User: What surface does this antibody Fv cover on its target, the bacterial large polyvalent protein-associated domain-containing protein?

Target: MDEDIFGKKDNSFNYQMLSRLKQDCNYFLGNGNRSERSLWAGSVDGQIAEMKSLWEQFSEDEKPEWLTYEEILDYEKKMKQDELKEEDK

Starting design: VH: QVQLVESGGNVVQPGRSLRLSCTASGFTFSDYNMHWVRQAPDKGLEWVAIIIYFEDIKFYADSVKGRFTISRDNSKDTLYLQMNSLRAEDTAVYYCAKEGGEDYPSYIMDVWGQGTTVTVSS VL: DIQMTQSPSTLSASVGDRVTITCRASQSISKALAWYQQKPGKAPKLLIYKASNLQSGVPSRFSGSGSGTEFTLTISGLQPDDFATYYCQQDSNNRTFGQGTKVEIK

In silico complex, binder last:
């Protein structure tokens, strides 16, 4: 997707896409049963990369109130594997 | 069973207001995005609005921005569409639709209501 | 914003035929494309999501393909129950529908 097209059109498209990316993560972690089929990008790594890239395109005063970068990192952590490791002996 | 039942369709004059309701049953309403979609007589489908279940985030088609407001009352399992400044081109059957469930992607409209008819004529 | 153009507008076919419906987006929507079936007086029914994923309960004779700007719905071995109007929908932004393709018997 061309960044100039996204930036020129208006933030409505970008907010809707980012909202969708967040929603897909919530579904994956909840009722989606960790199925990558429900993710926009088709994979966890791709999904997180898209969220970071799109979020960074907003100017600071236009960042959505409903998604912080820390929340994106939290999604990344939860989605990539069980966040708990079994202890080694 | 998942069911959606729309109501509130009527015949109104241009410039007037109307409020549609959609009552949901058979699923945890507060966990899902909800849509309004309309279909003018002998025409195709036109997406109207979405309300996102988290944060109550809302988006609208350009044709209705500033005139229509989507809202929900999770305590009544009910979706609303407030339609102000109605125009002849708003004449349509209005459907509510549920975005996908536990086994579906979150962006598909997997269950639809039967529709309610709005006619705007002078 | 994004316009979705379906072709053909109307298609006549017989039971057992293979039919193909094309949907074209005015700009790239990646795989954000769903297909719906609608019969007269009924609400639409979801068939395909994310361009190629078959919805649960939909017969395997339905398939979808495409990415970017061009997408195809294929019905292999048309059945009497398949005579209906089919809509594509993009959901990358304002969730625009195509104008519909009516599949008629004959």
């Amino acid at each position: 997707m061309d960044e100039d097209i996204f930036g020129k059109k208006d933030n409505s498209f970008n907010y809707q896409m980012l909202s969708r990316l967040k929603q897909d993560c919530n579904y994956f972690l909840g009722n989606g049963n960790r199925s990558e089929r429900s993710l926009w990008a088709g994979s966890v790594d791709g999904q997180i990369a898209e969220m970071k890239s799109l979020w960074e395109q907003f100017s600071e005063d236009e960042k959505p109130e409903w998604l912080t970068y820390e929340e994106i990192l939290d999604y990344e952590k939860k989605m990539k594997q069980d966040e708990l490791k079994e202890e080694d002996k | 069973q998942v069911q959606l039942v729309e109501s509130g369709g009527n015949v109104v004059q241009p410039g007037r207001s109307l409020r549609l309701s959609c009552t949901a049953s058979g699923f945890t309403f507060s966990d899902y995005n909800m849509h309004w979609v309309r279909q003018a007589p002998d025409k195709g489908l036109e997406w109207v609005a979405i309300i996102i279940y988290f944060e109550d985030i809302k988006f609208y088609a350009d044709s209705v921005k500033g005139r229509f407001t989507i809202s929900r009352d999770n305590s009544k399992d009910t979706l609303y569409l407030q339609m102000n400044s109605l125009r002849a081109e708003d004449t349509a059957v209005y459907y509510c639709a549920k975005e996908g469930g536990e086994d579906y992607p979150s962006y598909i409209m997997d269950v639809w209501g039967q529709g309610t008819t709005v006619t705007v004529s002078s | 914003d994004i316009q979705m153009t379906q072709s053909p507008s109307t298609l006549s076919a017989s039971v057992g035929d293979r039919v193909t419906i094309t949907c074209r987006a005015s700009q790239s929507i990646s795989k954000a494309l769903a297909w719906y079936q609608q019969k007269p007086g009924k609400a639409p029914k979801l068939l395909i999501y994310k361009a190629s994923n078959l919805q649960s309960g939909v017969p395997s004779r339905f398939s979808g393909s495409g990415s970017g700007t061009e997408f195809t719905l294929t019905i292999s071995g048309l059945q009497p129950d398949d005579f209906a109007t089919y809509y594509c929908q993009q959901d990358s932004n304002n969730r625009t529908f195509g104008q519909g393709t009516k599949v008629e018997i004959k």

Model: It covers a mostly helical patch, including Phe13, Arg20, Gln23 and Asp24, along with two loop tryptophans, Trp40 and Trp66. Antibody residues are marked heavy or light and numbered sequentially along each chain; unmarked residues are the target's. All structures and outcomes here come from comparing predictions, not from measurements.

User: What does light D91Q do in the first round?

Model: Light Asp91, in CDR-L3, holds Arg20 through a salt bridge and a backbone hydrogen bond. The mutation comes out level in the prediction, so the starting design remains the current lead. Glutamine keeps only the backbone bond, suggesting that the charge pairing adds little.

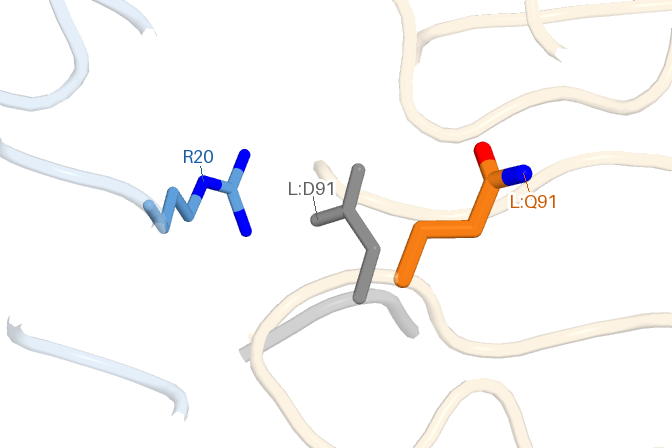
Light D91Q beside Arg20, with the old side chain gray, the new one orange and the target blue. These views use one predicted model apiece and draw its polar contacts as dashes; some don't hold up in repeat predictions, and the text doesn't count them.

User: What about light N93G, in the same loop?

Model: Light Asn93 rests against Phe13. With glycine, the modelled interaction gets stronger, and this becomes the current lead. Glycine only grazes Phe13, Gln16 and Met17, but light Ile2 now meets Phe13, and heavy Tyr107 reaches Gln23 and the Asp24 backbone. The Arg20 salt bridge disappears. Removing the side chain may let neighboring residues settle closer.

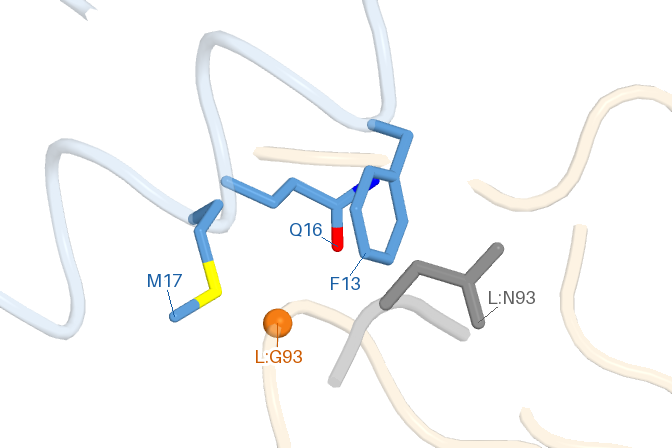
Light N93G with Phe13, Gln16 and Met17.

User: How do heavy E102D, light S30R and light A32F fare together?

Model: Heavy Glu102, in CDR-H3, makes a backbone hydrogen bond to Tyr27. In CDR-L1, light Ser30 lies against Trp40, while light Ala32 skims Arg20 and Trp40. The combination outperforms the current lead in silico, and all three carry forward.

Light Arg30 and light Phe32 both press against Trp40, and its backbone gains hydrogen bonds from light Arg30 and light Ser92. Heavy Asp102 has no lasting contact. Enclosing the tryptophan probably helps, though this round cannot divide the credit.

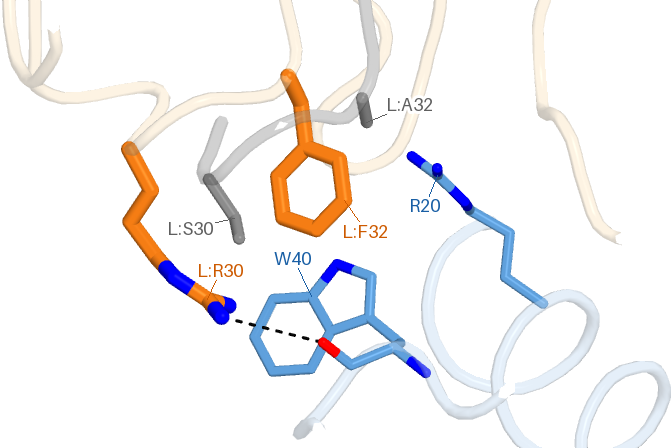
Light S30R and A32F with Arg20 and Trp40.

User: And heavy I57N and Y107L with light S92R?

Model: Heavy Ile57, in CDR-H2, touches Trp66. Heavy Tyr107, in CDR-H3, lies against Arg20, Asp24 and Trp40 and hydrogen-bonds to Asp24. Light Ser92 bonds through its backbone to Arg20 and Trp40. The set comes out behind in the prediction and is dropped. Heavy Asn57 and light Arg92 preserve the earlier contacts, but heavy Leu107 retains only Arg20, making it a plausible cause.

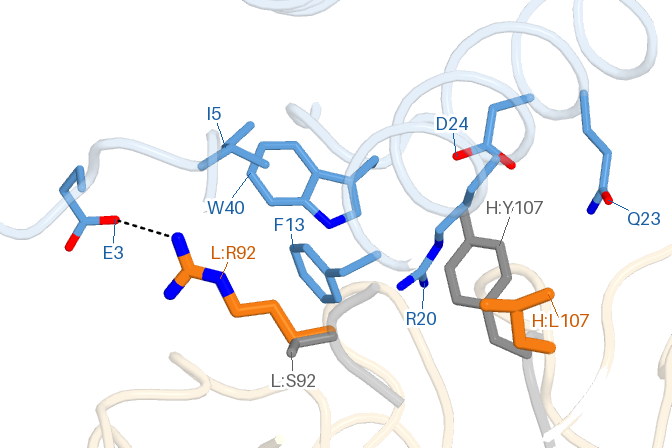
Light S92R and heavy Y107L amid target residues including Arg20, Asp24 and Trp40.

User: What happens with light G93D?

Model: Light Gly93 brushes Phe13, Gln16, Met17 and Arg20. Aspartate is computed to be strongly unfavorable, so glycine stays. The new side chain contacts Phe13, while light Asn94 loses its hold there. Since asparagine also trails glycine, this spot may have little room for a side chain, and burying a charge could add to the cost.

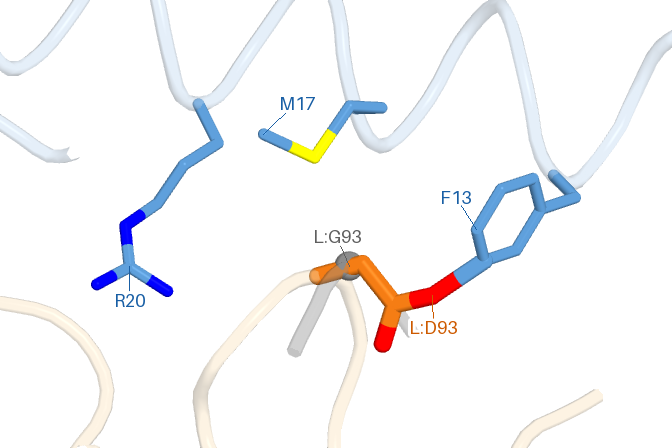
Light G93D near Phe13, Met17 and Arg20.

User: How does heavy E99L compare?

Model: Heavy Glu99, in CDR-H3, hydrogen-bonds to Gln23. The modelled interaction gets much weaker with leucine, and the current lead stands. Leucine finds no stable partner, heavy Tyr53 leaves Gln23, and both light-chain hydrogen bonds to Trp40 vanish. Heavy Glu55 also ends up near the similarly charged Glu71. Such scattered changes suggest that heavy Glu99 helps position the wider interface.

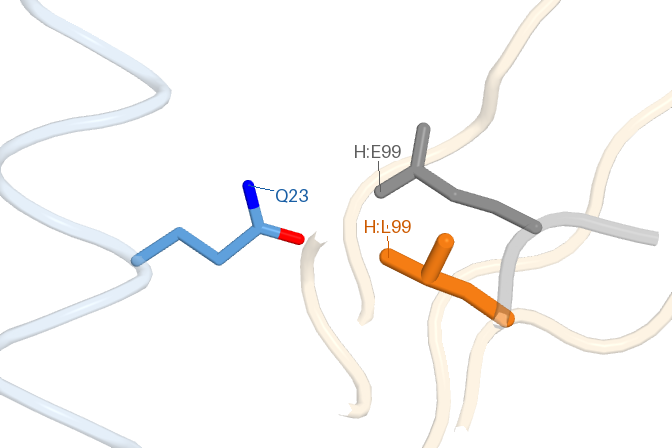
Heavy E99L beside Gln23.

User: What does heavy Y107F do?

Model: The tyrosine contacts Arg20, Asp24 and Trp40, with a hydrogen bond to Asp24. Phenylalanine is inferior by the score and is not kept. Like leucine, it holds only Arg20, and light Arg95 picks up a bond to Gln16. Because the mutation removes just a hydroxyl, that group probably anchors the ring to Asp24.

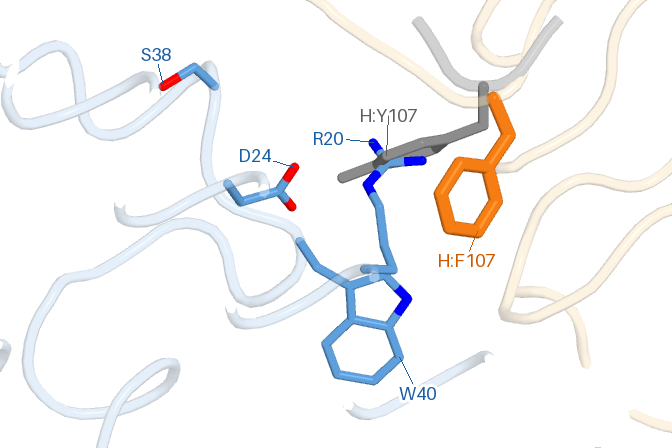
Heavy Y107F with Arg20, Asp24, Ser38 and Trp40.

User: What about light S92F?

Model: Light Ser92 engages Arg20 and Trp40 through backbone hydrogen bonds. Phenylalanine comes out ahead in the prediction and joins the current lead. Both bonds survive, and the ring nestles against Phe13, Met17 and Trp40. Covering this hydrophobic patch apparently outweighs the packing lost between heavy Pro105 and Tyr27 and between light Arg30 and Trp40.

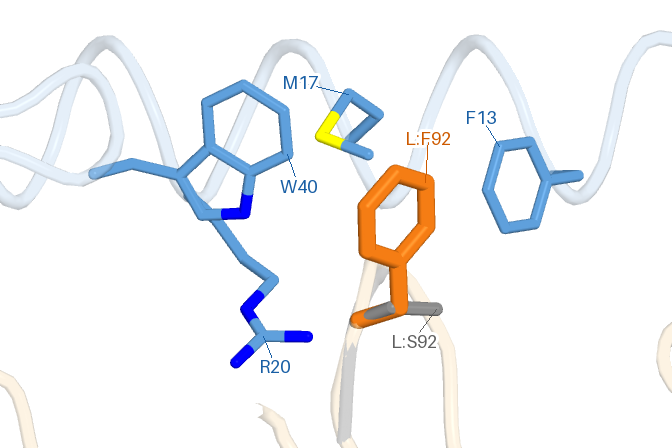
Light S92F among Phe13, Met17, Arg20 and Trp40.

User: How does a round with heavy Y104G, heavy Y107I and light D91S go?

Model: Heavy Tyr104, in CDR-H3, hydrogen-bonds to Gln23 and Asp24 and leans on Tyr27 and Ser38. Heavy Tyr107 touches Arg20 and bonds to Asp24, while the backbone of light Asp91 bonds to Arg20. This variant underperforms badly in silico and is discarded.

Heavy Gly104 scarcely reaches Tyr27, heavy Ile107 keeps only Arg20, and light Ser91 retains the backbone bond. Losing both tyrosines likely dismantles the polar network around Asp24, although their separate costs are unknown.

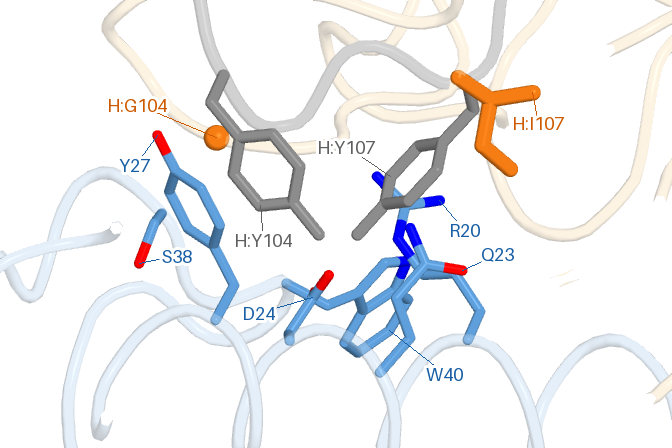
Heavy Y104G and Y107I with target residues including Arg20, Gln23, Asp24 and Tyr27.

User: And light F32A, which restores the starting residue?

Model: Light Phe32 sits against Trp40. The reversal is computed to be unfavorable, so phenylalanine remains. Alanine still touches Trp40, but light Arg30 and light Phe92 lose their hydrogen bonds to it. This isolates a contribution from the ring, which may brace Trp40 for its neighbors.

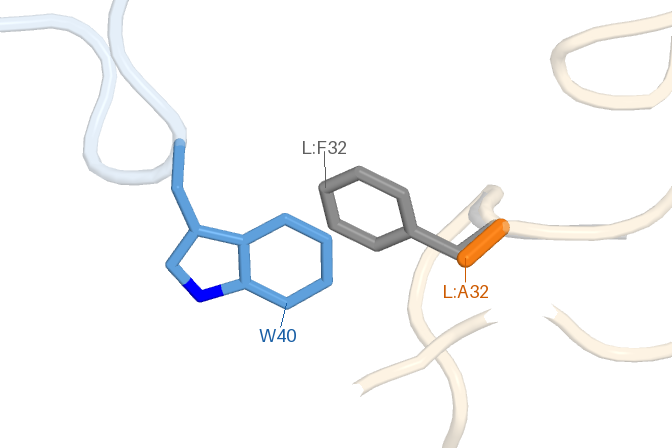
Light F32A beside Trp40.

User: What comes of light N94Y?

Model: Light Asn94, in CDR-L3, contacts Phe13 and Gln16. The modelled interaction gets weaker, leaving the current lead in place. Tyrosine touches the same pair, while light Ile2 loses Phe13 and heavy Tyr104 loses its bond to Gln23. The extra bulk may nudge the interface without finding another partner.

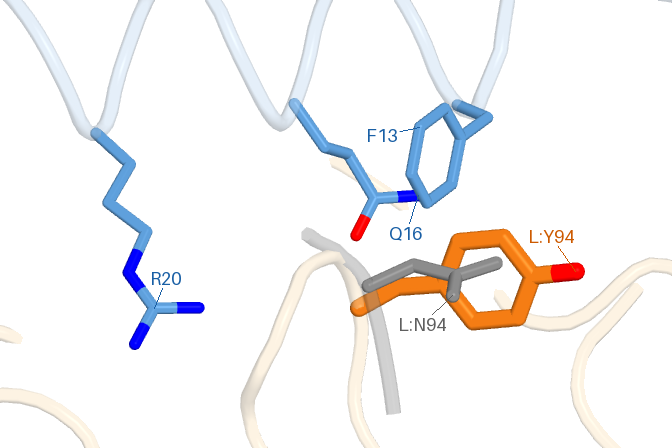
Light N94Y with Phe13, Gln16 and Arg20.

User: What about heavy F59Y and Y107W with light R30G?

Model: Heavy Phe59, in CDR-H2, covers Tyr15, Gln16 and Ser19. Heavy Tyr107 engages Arg20 and Asp24, and light Arg30 bonds to the Trp40 backbone. The trio is inferior by the score and is set aside.

The antibody shifts on the target. Heavy Tyr59 gains a bond to the Tyr15 backbone, heavy Trp107 lies against Gln16, Met17 and Arg20 without bonding to Asp24, and light Gly30 falls out of contact. Lost anchors at Asp24 and Trp40 could be responsible, but the movement blurs individual effects.

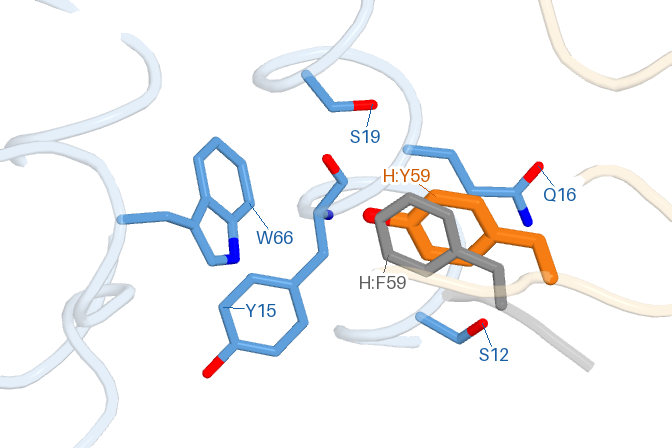
Heavy F59Y with target residues including Tyr15, Gln16 and Ser19.

User: How do heavy E55Y, I57W and P105K turn out?

Model: Heavy Glu55, in CDR-H2, forms a salt bridge with Lys22, heavy Ile57 meets Trp66, and heavy Pro105, in CDR-H3, rests on Ser38. Together the mutations come out behind in the prediction, and none is retained. Both new aromatics reach Glu65 and Trp66, and heavy Trp57 adds Tyr15, but heavy Lys105 has no consistent partner. The added packing may not repay the lost salt bridge and the loosening of heavy Tyr104 from Gln23 and Tyr27.

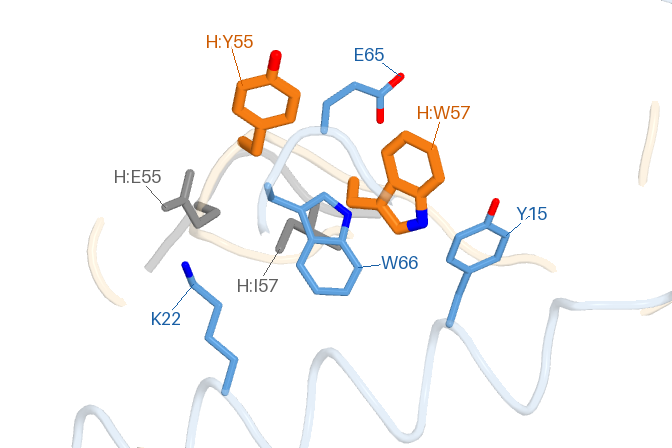
Heavy E55Y and I57W with Tyr15, Lys22, Glu65 and Trp66.

User: What does light F32Y change?

Model: Light Phe32 lies against Trp40. Tyrosine is about equal by the score, so the current lead keeps phenylalanine. It preserves the packing and adds a hydrogen bond to the Trp40 backbone. Taken with the alanine result, this suggests that the ring is what matters; the extra bond may merely replace one to water.

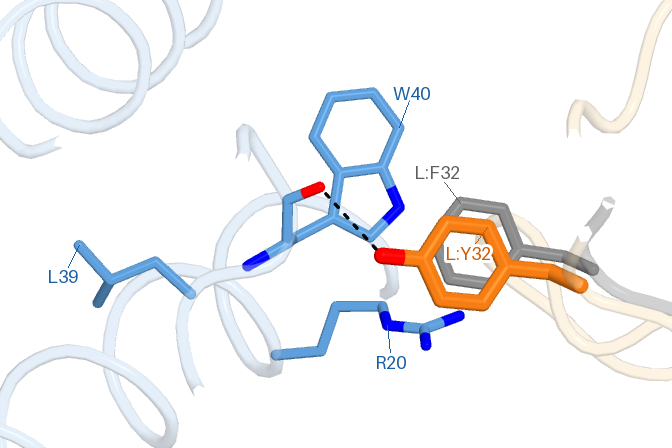
Light F32Y near Arg20, Leu39 and Trp40.

User: And heavy I57F?

Model: Heavy Ile57 contacts Trp66. Phenylalanine underperforms in silico and is not adopted. It still meets Trp66, while light Phe92 loses Phe13. The local contacts do not explain the result.

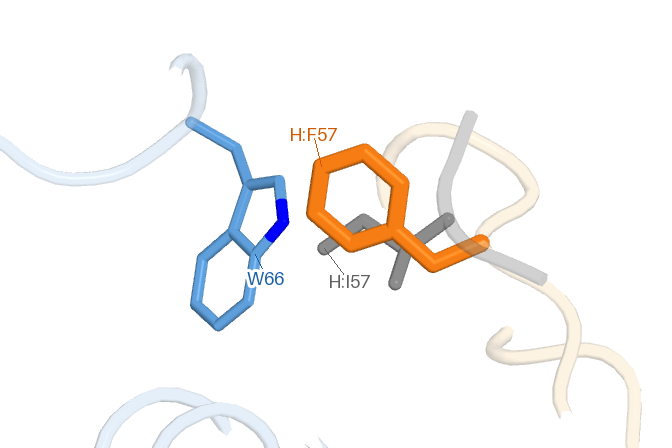
Heavy I57F beside Trp66.

User: Which design is best overall?

Model: The current lead, carrying heavy E102D and light S30R, A32F, S92F and N93G, comes out far ahead of the start, with a confidently predicted interface.

Final design: VH: QVQLVESGGNVVQPGRSLRLSCTASGFTFSDYNMHWVRQAPDKGLEWVAIIIYFEDIKFYADSVKGRFTISRDNSKDTLYLQMNSLRAEDTAVYYCAKEGGDDYPSYIMDVWGQGTTVTVSS VL: DIQMTQSPSTLSASVGDRVTITCRASQSIRKFLAWYQQKPGKAPKLLIYKASNLQSGVPSRFSGSGSGTEFTLTISGLQPDDFATYYCQQDFGNRTFGQGTKVEIK

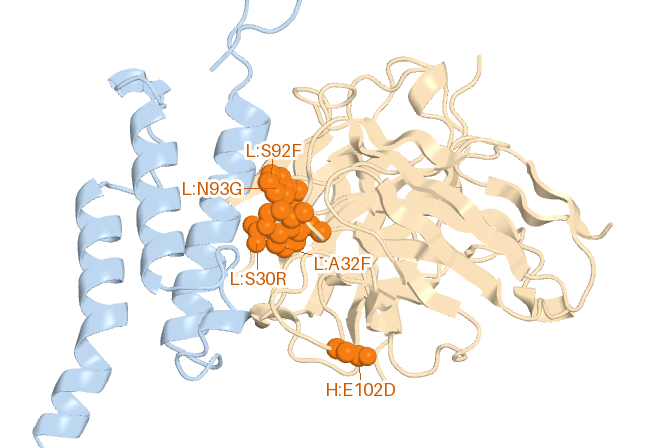
The whole final complex, with the target pale blue, the antibody pale orange and the side chains that differ from the start as orange spheres.

User: What does this target want from a binder?

Model: On the light chain, the predictions favor aromatic rings around Trp40: phenylalanine or tyrosine at light 32, and phenylalanine at light 92, which also covers Phe13 and Met17. They prefer glycine at light 93, while light 91 accepts aspartate or glutamine, either keeping the backbone bond to Arg20. Light Arg30 and heavy Asp102 are never tested alone.

On the heavy chain, they favor hydrogen-bonding side chains near Gln23 and Asp24: heavy Tyr107 with its hydroxyl, probably heavy Tyr104, and heavy Glu99, although its direct bond to Gln23 is absent from the final model.

They argue against asparagine or aspartate at light 93, leucine at heavy 99, and loss of the hydrogen bonds to Asp24. Aromatic bulk is favored only in particular places: at light 94 and heavy 57, where a ring added on its own reaches nothing new, the predictions prefer the original asparagine and isoleucine.